The target is QueH, an epoxyqueuosine reductase from Bacillota, and the sequence used may represent one domain of it.

Target sequence: MNTNKILLHTCCAPCLVYVHDKLNELSVEFDSYFYNPNIHPILEHKRRLKTLISYTDQFNVKLIVDDEFLQEKWEHGFQCLDCYNIRLEETAKYAKENGYIGFCTTLLVSIYQDHEKIIEICNDLATKYDIEFLYDDFRKGFRQGQDKARQIGLYRQKYCGCINSYNSSKFKDKITWEE

The binder is a helical miniprotein of 67 residues.

Starting sequence: NAEEAREELTELIVEYYYDPSKEEFLENLEESPIYKKLMEKLGIEDPEEFRELVDEVWEEVEKEIFQ

This is the structural model for those sequences.
């Protein structure tokens, strides 16, 4: 049923802002796919999801949510490679199982993530699941997307999402934990 | 000294990272009374060299958020 759409793994709303505009410019239809079990603690995971729900509702983007939270894996310490693989594999699998023409990820907007490793993983997964990886280099839009996210009032993260990033963040003391 | 001045700049960037924009932050800093003092402590006379340092420190802060 999704024969004209890609499945877009979406890490957070600010990362989607530029990618959304870029895919529209390219006339590429997509559904947003939230699967980020690596984001800790649970309140931050919920906060990022809530913000994405608000953004996708406001801008008429279809959002598919898998709100799985992997507490046990968090307690053993994620590596960045683990975070890439877990999220991207589920995205490729879901895209194949649900008739999407391909998949992509908002991780490709980051100027601070391992862009080449993300491409490598996505290409391997495309072969594994017999689904197309639709690559574009979104990094030129990183600052534009963050600026627009700020202008429209979206929550913007204060650390990557893993416990290691949380513990080392200069913003740790500025995080409010309320539900 | 220059090390203390760089740390002071880092703390300002952390304080103001989320609002306003980077460009507005820089404009406000360059109009502030602390600008000349920071420039003197850093040993920087060229406003463009100062802007390059702000870019560098801004990236250092961002890496902690996004890496």
């Amino acid at each position: 049923m999704n024969t004209n759409k890609i499945l877009l793994h979406t890490c957070c709303a600010p990362c989607l802002v530029y990618v959304h505009d870029k895919l529209n410019e390219l006339s590429v239809e997509f559904d947003s796919y939230f699967y980020n079990p690596n984001i800790h603690p649970i309140l931050e995971h919920k906060r990022r999801l809530k913000t994405l729900i608000s953004y996708t509702d406001q801008f008429n983007v279809k959002l598919i949510v898998d709100d799985e939270f992997l507490q046990e894996k968090w307690e053993h310490g994620f590596q960045c490679l683990d975070c890439y693989n877990i999220r991207l594999e589920e995205t490729a699998k879901y895209a194949k199982e649900n008739g999407y023409i391909g998949f992509c990820t908002t991780l490709l907007v980051s100027i601070y993530q391992d862009h080449e490793k993300i491409i490598e993983i996505c290409n391997d997964l495309a072969t594994k699941y017999d689904i197309e990886f639709l690559y574009d280099d979104f990094r030129k839009g990183f600052r534009q997307g963050q600026d627009k996210a700020r202008q429209i009032g979206l929550y913007r993260q204060k650390y990557c999402g893993c416990i290691n990033s949380y513990n080392s963040s200069k913003f740790k003391d500025k995080i409010t934990w309320e539900e | 000294n220059a090390e203390e001045a760089r740390e002071e700049l880092t703390e300002l960037i952390v304080e103001y990272y989320y609002d306003p924009s980077k460009e507005e932050f820089l404009e406000n800093l360059e109009e502030s009374p602390i600008y000349k003092k920071l420039m003197e402590k850093l040993g920087i006379e060229d406003p463009e060299e100062f802007r390059e340092l702000v870019d560098e420190v801004w990236e250092e802060v961002e890496k902690e958020i996004f890496q």

The site on QueH draws on the loop I111–Q113, a helical face from F142 to R150, the loop R156–C160, and the stretch from S165 to K174. It mixes aromatic rings (Y112, F142, Y159, F171) with positive charges (R143, R150, R156, K158, K170, K174).

All structures and binding outcomes here are a computer model's predictions, and none is measured. Each variant is compared with the baseline, the best design so far. At first this is the starting design, which the model cannot place reliably on the target.

## Variant 1: Y18→D

Binder Y18, in helix 1, has no assignable contacts and becomes aspartate. Looking at Y18→D, the predicted binding verdict is unfavorable. The variant has no reliable placement either, so contacts cannot explain the result.

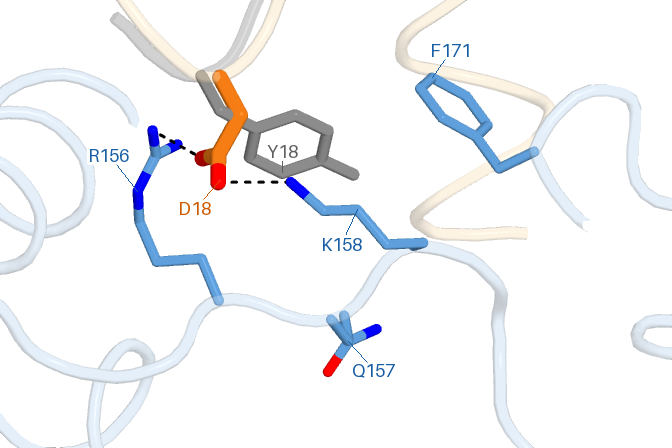
Y18→D, with the old side chain gray, the new one orange, and target residues R156, Q157, K158 and F171 blue. These views use one predicted model apiece and draw its polar contacts as dashes; the text counts only contacts that most of the models share.

## Variant 2: Y17→M

The neighboring binder tyrosine, its partners also unknown, becomes a flexible methionine. It would seem that Y17→M leaves predicted affinity lower. The ring may matter, but the docking stays too uncertain to show how.

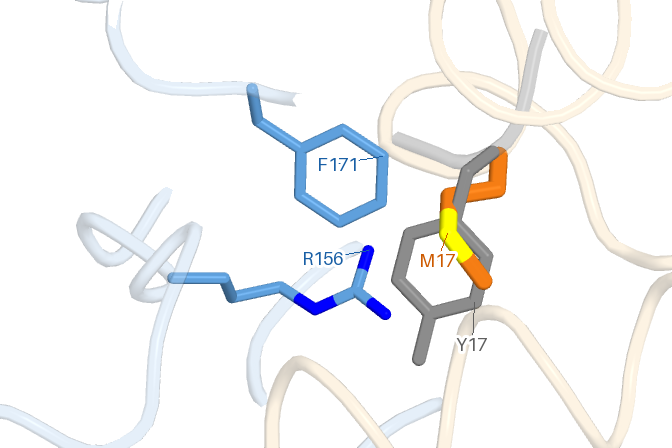
Y17→M, shown with target R156 and F171.

## Variant 3: S21→W

Binder S21, a small loop residue without established contacts, becomes a bulky tryptophan. The short version for S21→W: worse binding is expected. No dependable interface emerges to suggest why.

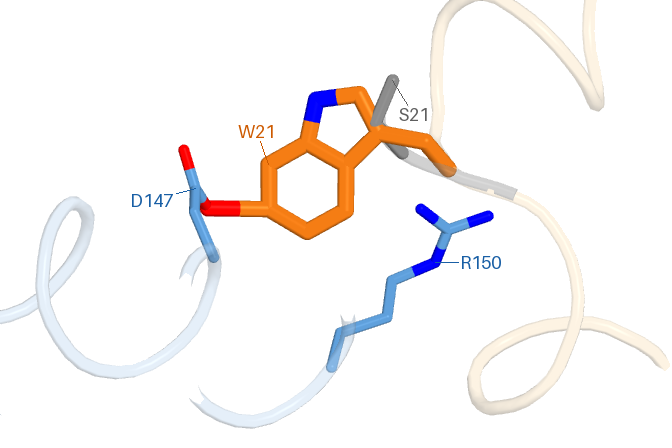
S21→W, shown with target D147 and R150.

## Variant 4: I65→L

In binder helix 4, where contacts are likewise undefined, I65→L moves a side-chain branch while keeping size and hydrophobicity. When it is introduced into the baseline, modelled binding is weakened. The binder's position, and so the cause, remains unresolved.

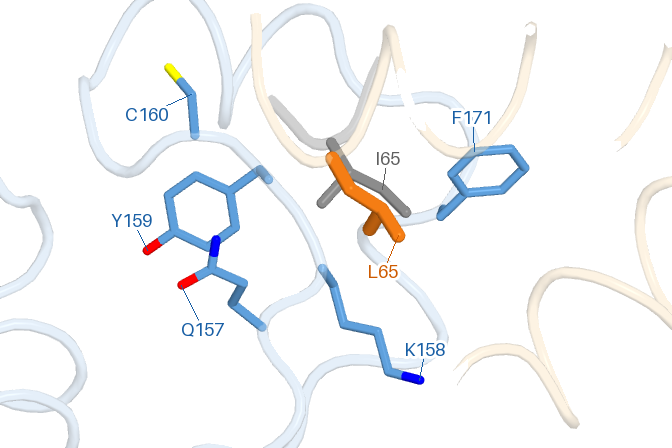
I65→L, shown with target Q157, K158, Y159, C160 and F171.

## Variant 5: Q67→N

The binder's last residue, with no known partner, keeps its amide but loses a methylene. Looking at Q67→N, the computed verdict on binding is unfavorable. The complex is too uncertain to say whether the shorter reach is responsible.

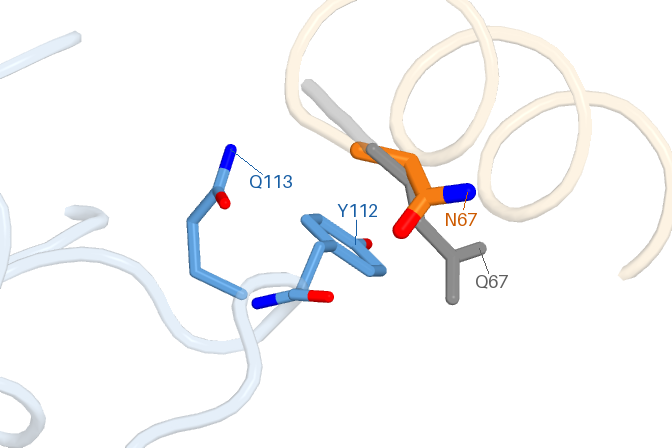
Q67→N, shown with target Y112 and Q113.

## Variant 6: F66→T

Binder F66, in helix 4 and without defined contacts, trades its ring for a small polar side chain. It would seem that F66→T lowers the expected affinity. Lost hydrophobic surface is a possible reason, though there is no trustworthy complex to check it against.

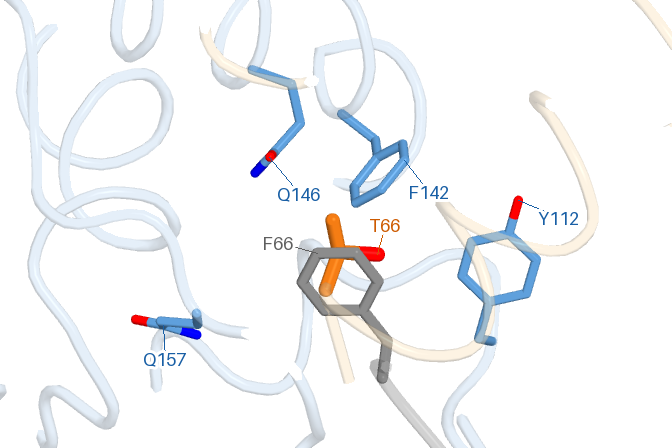
F66→T, shown with target Y112, F142, Q146 and Q157.

## Variant 7: E59→M

Binder E59, in helix 4 and also lacking assignable partners, becomes an uncharged methionine. The short version for E59→M: binding is predicted to be better. The substitution enters the baseline.

The model now places the binder well enough for contacts to be read. M59 only grazes target Y112, so direct contact explains little. Removing a charge from a very acidic helix may help the binder settle.

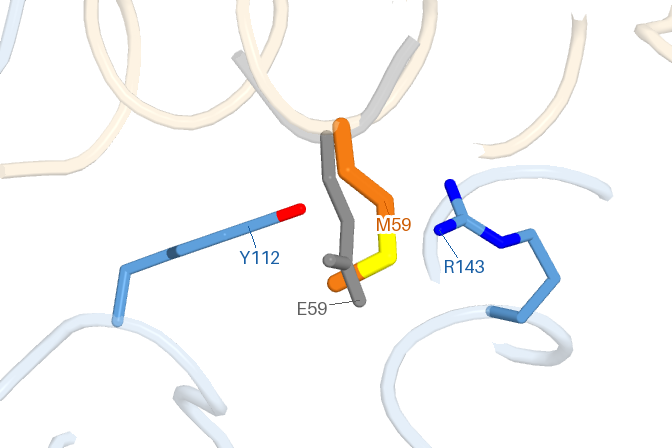
E59→M, shown with target Y112 and R143.

## Variant 8: Y18→D

This substitution recurs, now alongside M59. Binder Y18 lies against target R156, K158 and F171. Its side chain hydrogen-bonds to the backbone of target Q157, and its own backbone to R156. When Y18→D is introduced into this baseline, predicted binding is weakened.

D18 forms salt bridges with target R156 and K158, and binder Y17 comes to rest on R156. Matching the charges apparently does not repay the loss of the ring's packing and the hydrogen bonds.

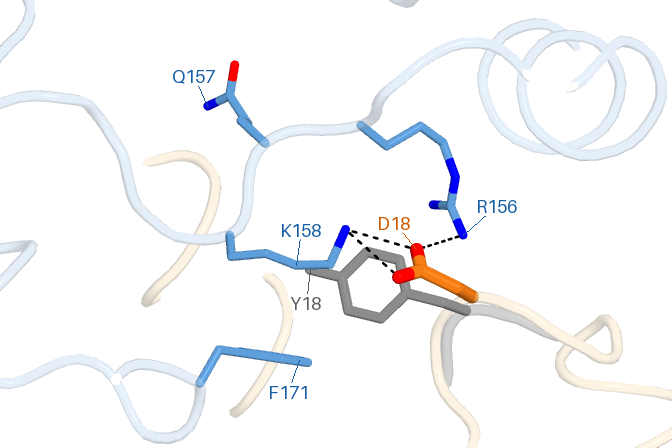
Y18→D in the M59 background, shown with target R156, Q157, K158 and F171.

## Variant 9: P20→A and E64→T

Binder P20, in a loop, brushes target R150. Binder E64, in helix 4, lies along target K170, forms a salt bridge with it and hydrogen-bonds to its backbone. Looking at P20→A with E64→T, the predicted binding verdict is favorable, and both are carried forward.

A20 stays marginal to R150. T64 gives up the salt bridge, keeps the other K170 contacts and adds packing against target S169. Elsewhere, binder E24 gains a salt bridge with target R150, and binder V14 shifts from target K170 to K174. A compact threonine may suit this target loop, or replacing proline may free E24 to reach its partner. Neither substitution can be credited alone.

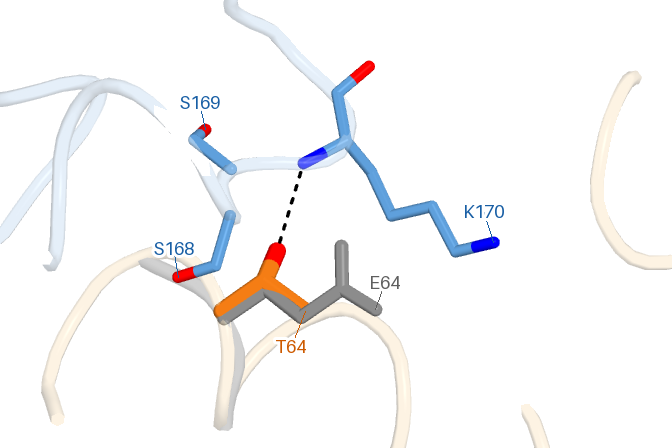
E64→T, shown with target S168, S169 and K170.

## Variant 10: I65→A

Binder I65 sits against target Q157, K158 and F171, while its backbone hydrogen-bonds to Q157 and to the backbone of target C160. It would seem that I65→A leaves modelled affinity higher, and A65 joins the baseline.

Alanine keeps both hydrogen bonds and the packing with K158 and F171. Binder Y18 and the backbone of binder E15 now engage target K174 as V14 leaves it, and M59 rests more fully on target Y112. A smaller residue may let the helices seat better, which fits the poorer result for the isoleucine-sized leucine, although that came on an earlier baseline.

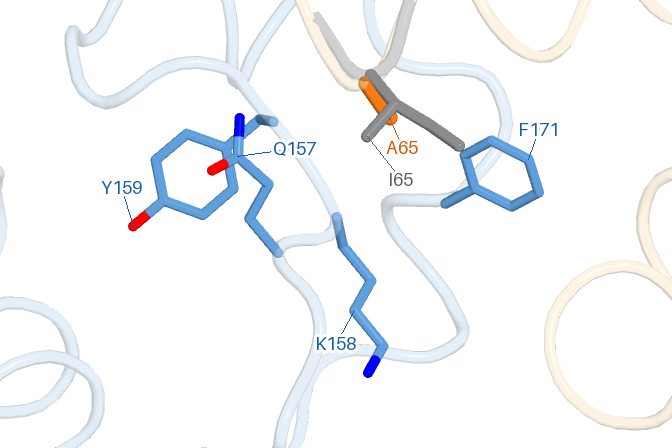
I65→A, shown with target Q157, K158, Y159 and F171.

## Variant 11: K22→F

Binder K22, in helix 2, lies near target R143, which is also positive. The short version for K22→F: better binding is expected. F22 is kept.

The ring leans on R143. Binder D55 gains a salt bridge with that arginine as binder E62 loses one, and the M59 backbone hydrogen-bonds to target Y112. Binder E23 is no longer near the similarly charged target D147, while the Y18 backbone loses its bond to target R156. Relief of repulsion and the new packing plausibly both contribute.

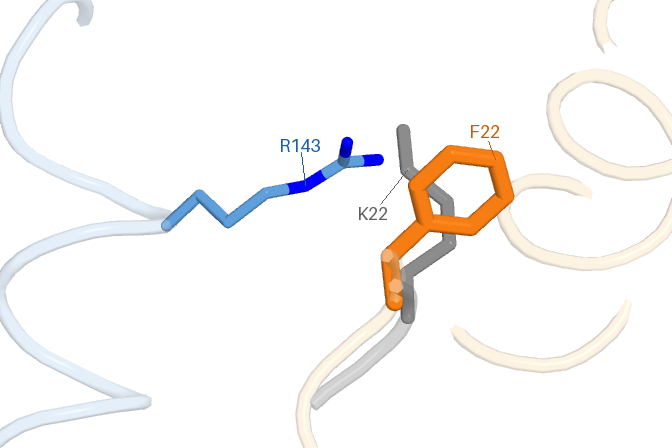
K22→F, shown with target R143.

## Variant 12: Y18→N

Binder Y18 now contacts target R156, K158, F171 and K174 and hydrogen-bonds to the Q157 backbone. When Y18→N is introduced into the baseline, computed binding is weakened.

N18 makes only a hydrogen bond to R156. Binder Y17 moves onto R156 and V14 onto K174, while E15 loses its backbone bond to K174. As with aspartate, a short polar side chain seems unable to fill the ring's place.

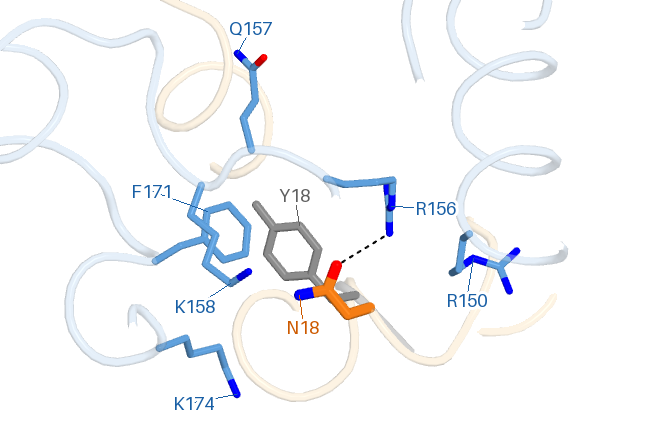
Y18→N, shown with target R150, R156, Q157, K158, F171 and K174.

## Variant 13: Y18→W

The same tyrosine, with its broad packing and its bond to target Q157, becomes a larger aromatic. Looking at Y18→W, the modelled binding verdict is unfavorable.

W18 keeps the same packing partners, and its backbone bonds to target R156, but the bond to the Q157 backbone is gone. Every replacement tried here loses that bond, suggesting that tyrosine's hydroxyl matters, though tryptophan's bulk may also cost something.

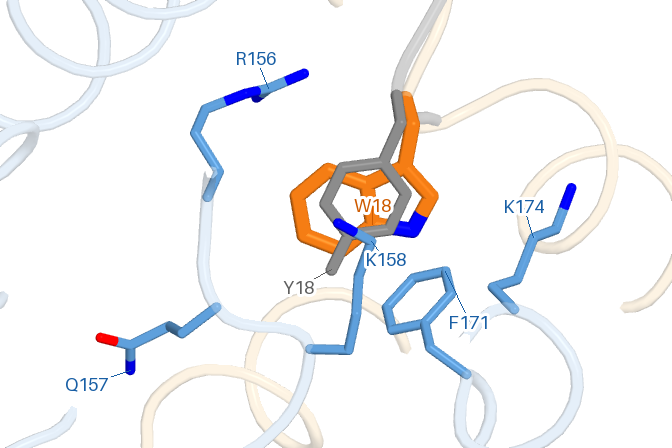
Y18→W, shown with target R156, Q157, K158, F171 and K174.

## Variant 14: S21→Q and T64→S

Binder S21 lightly touches target D147 and R150. Binder T64 rests against target S169 and hydrogen-bonds to the K170 backbone. It would seem that S21→Q with T64→S leaves predicted affinity lower, so neither is kept.

Q21 lies against D147, and S64 retains threonine's contacts and adds packing with K170. Binder V61 replaces V14 against K170, and binder E15 and Y18 both lose target K174. Those losses may explain the result, but cannot be assigned to either substitution.

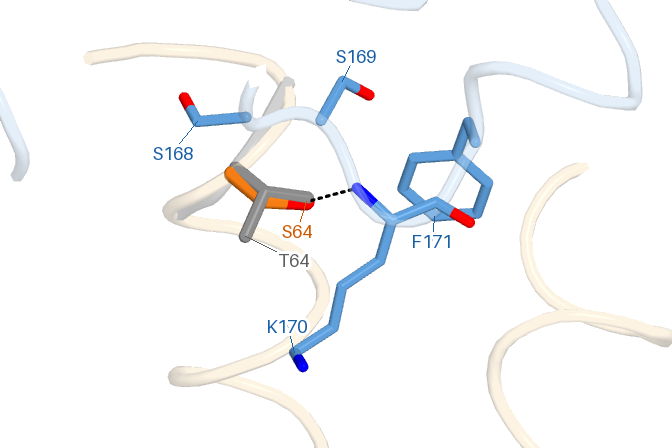
T64→S, shown with target S168, S169, K170 and F171.

## Variant 15: A20→Y

Binder A20, which only skims target R150, becomes tyrosine. The short version for A20→Y: likely no change in predicted binding. The baseline keeps alanine.

Y20 is just as marginal to R150, so the added ring probably finds little to engage.

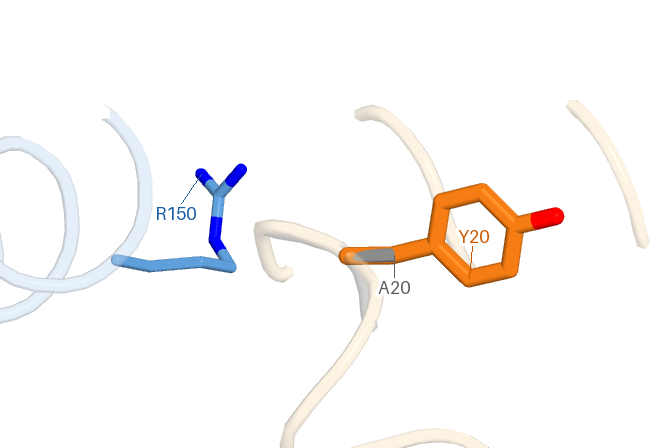
A20→Y, shown with target R150.

## The final design

The best design is variant 11, carrying P20→A, K22→F, E59→M, E64→T and I65→A. Its predicted binding is far better than that of the start, and the model is confident in its interface.

Final sequence: NAEEAREELTELIVEYYYDASFEEFLENLEESPIYKKLMEKLGIEDPEEFRELVDEVWMEVEKTAFQ

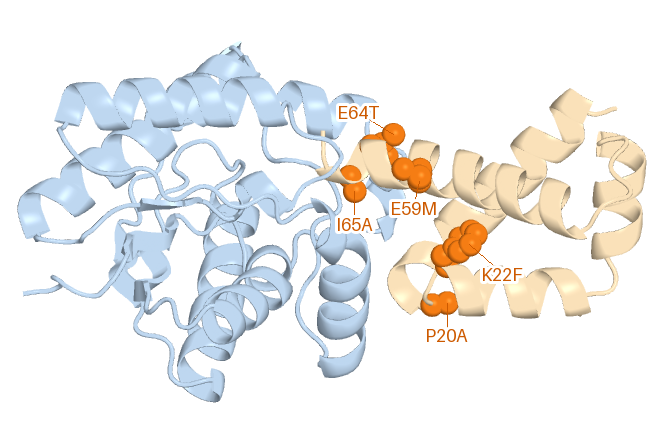
The final complex, with the target pale blue, the binder pale orange, and side chains that differ from the start as orange spheres.

## What this target wants

The predictions favor an interface carried by binder helices 1 and 4, which meet around target F171 through V14, Y17, Y18, V61 and A65. Of the residues tried, tyrosine is preferred at 18, where it combines broad packing with a bond to the target Q157 backbone. Position 65 favors a small side chain, with its backbone bonded to target Q157 and C160. Binder F66 supplies a ring among target Y112, F142, Q146 and Q157, while binder E62, K63 and Q67 also engage Y112.

Methionine is favored over glutamate at 59, and phenylalanine over lysine at 22. Threonine at 64 appears to suit target S169 and K170, though it is never tested alone. Acidic binder residues at 24 and 55 pair with target R150 and R143, respectively, and extra bulk at 20 brings no clear gain.

The predictions argue against a positive charge beside target R143, a bulky residue at 65, and trading Y18 for salt bridges, however basic the site. They also favor keeping Y17, S21, F66 and Q67, though that evidence comes mostly from variants with uncertain placement.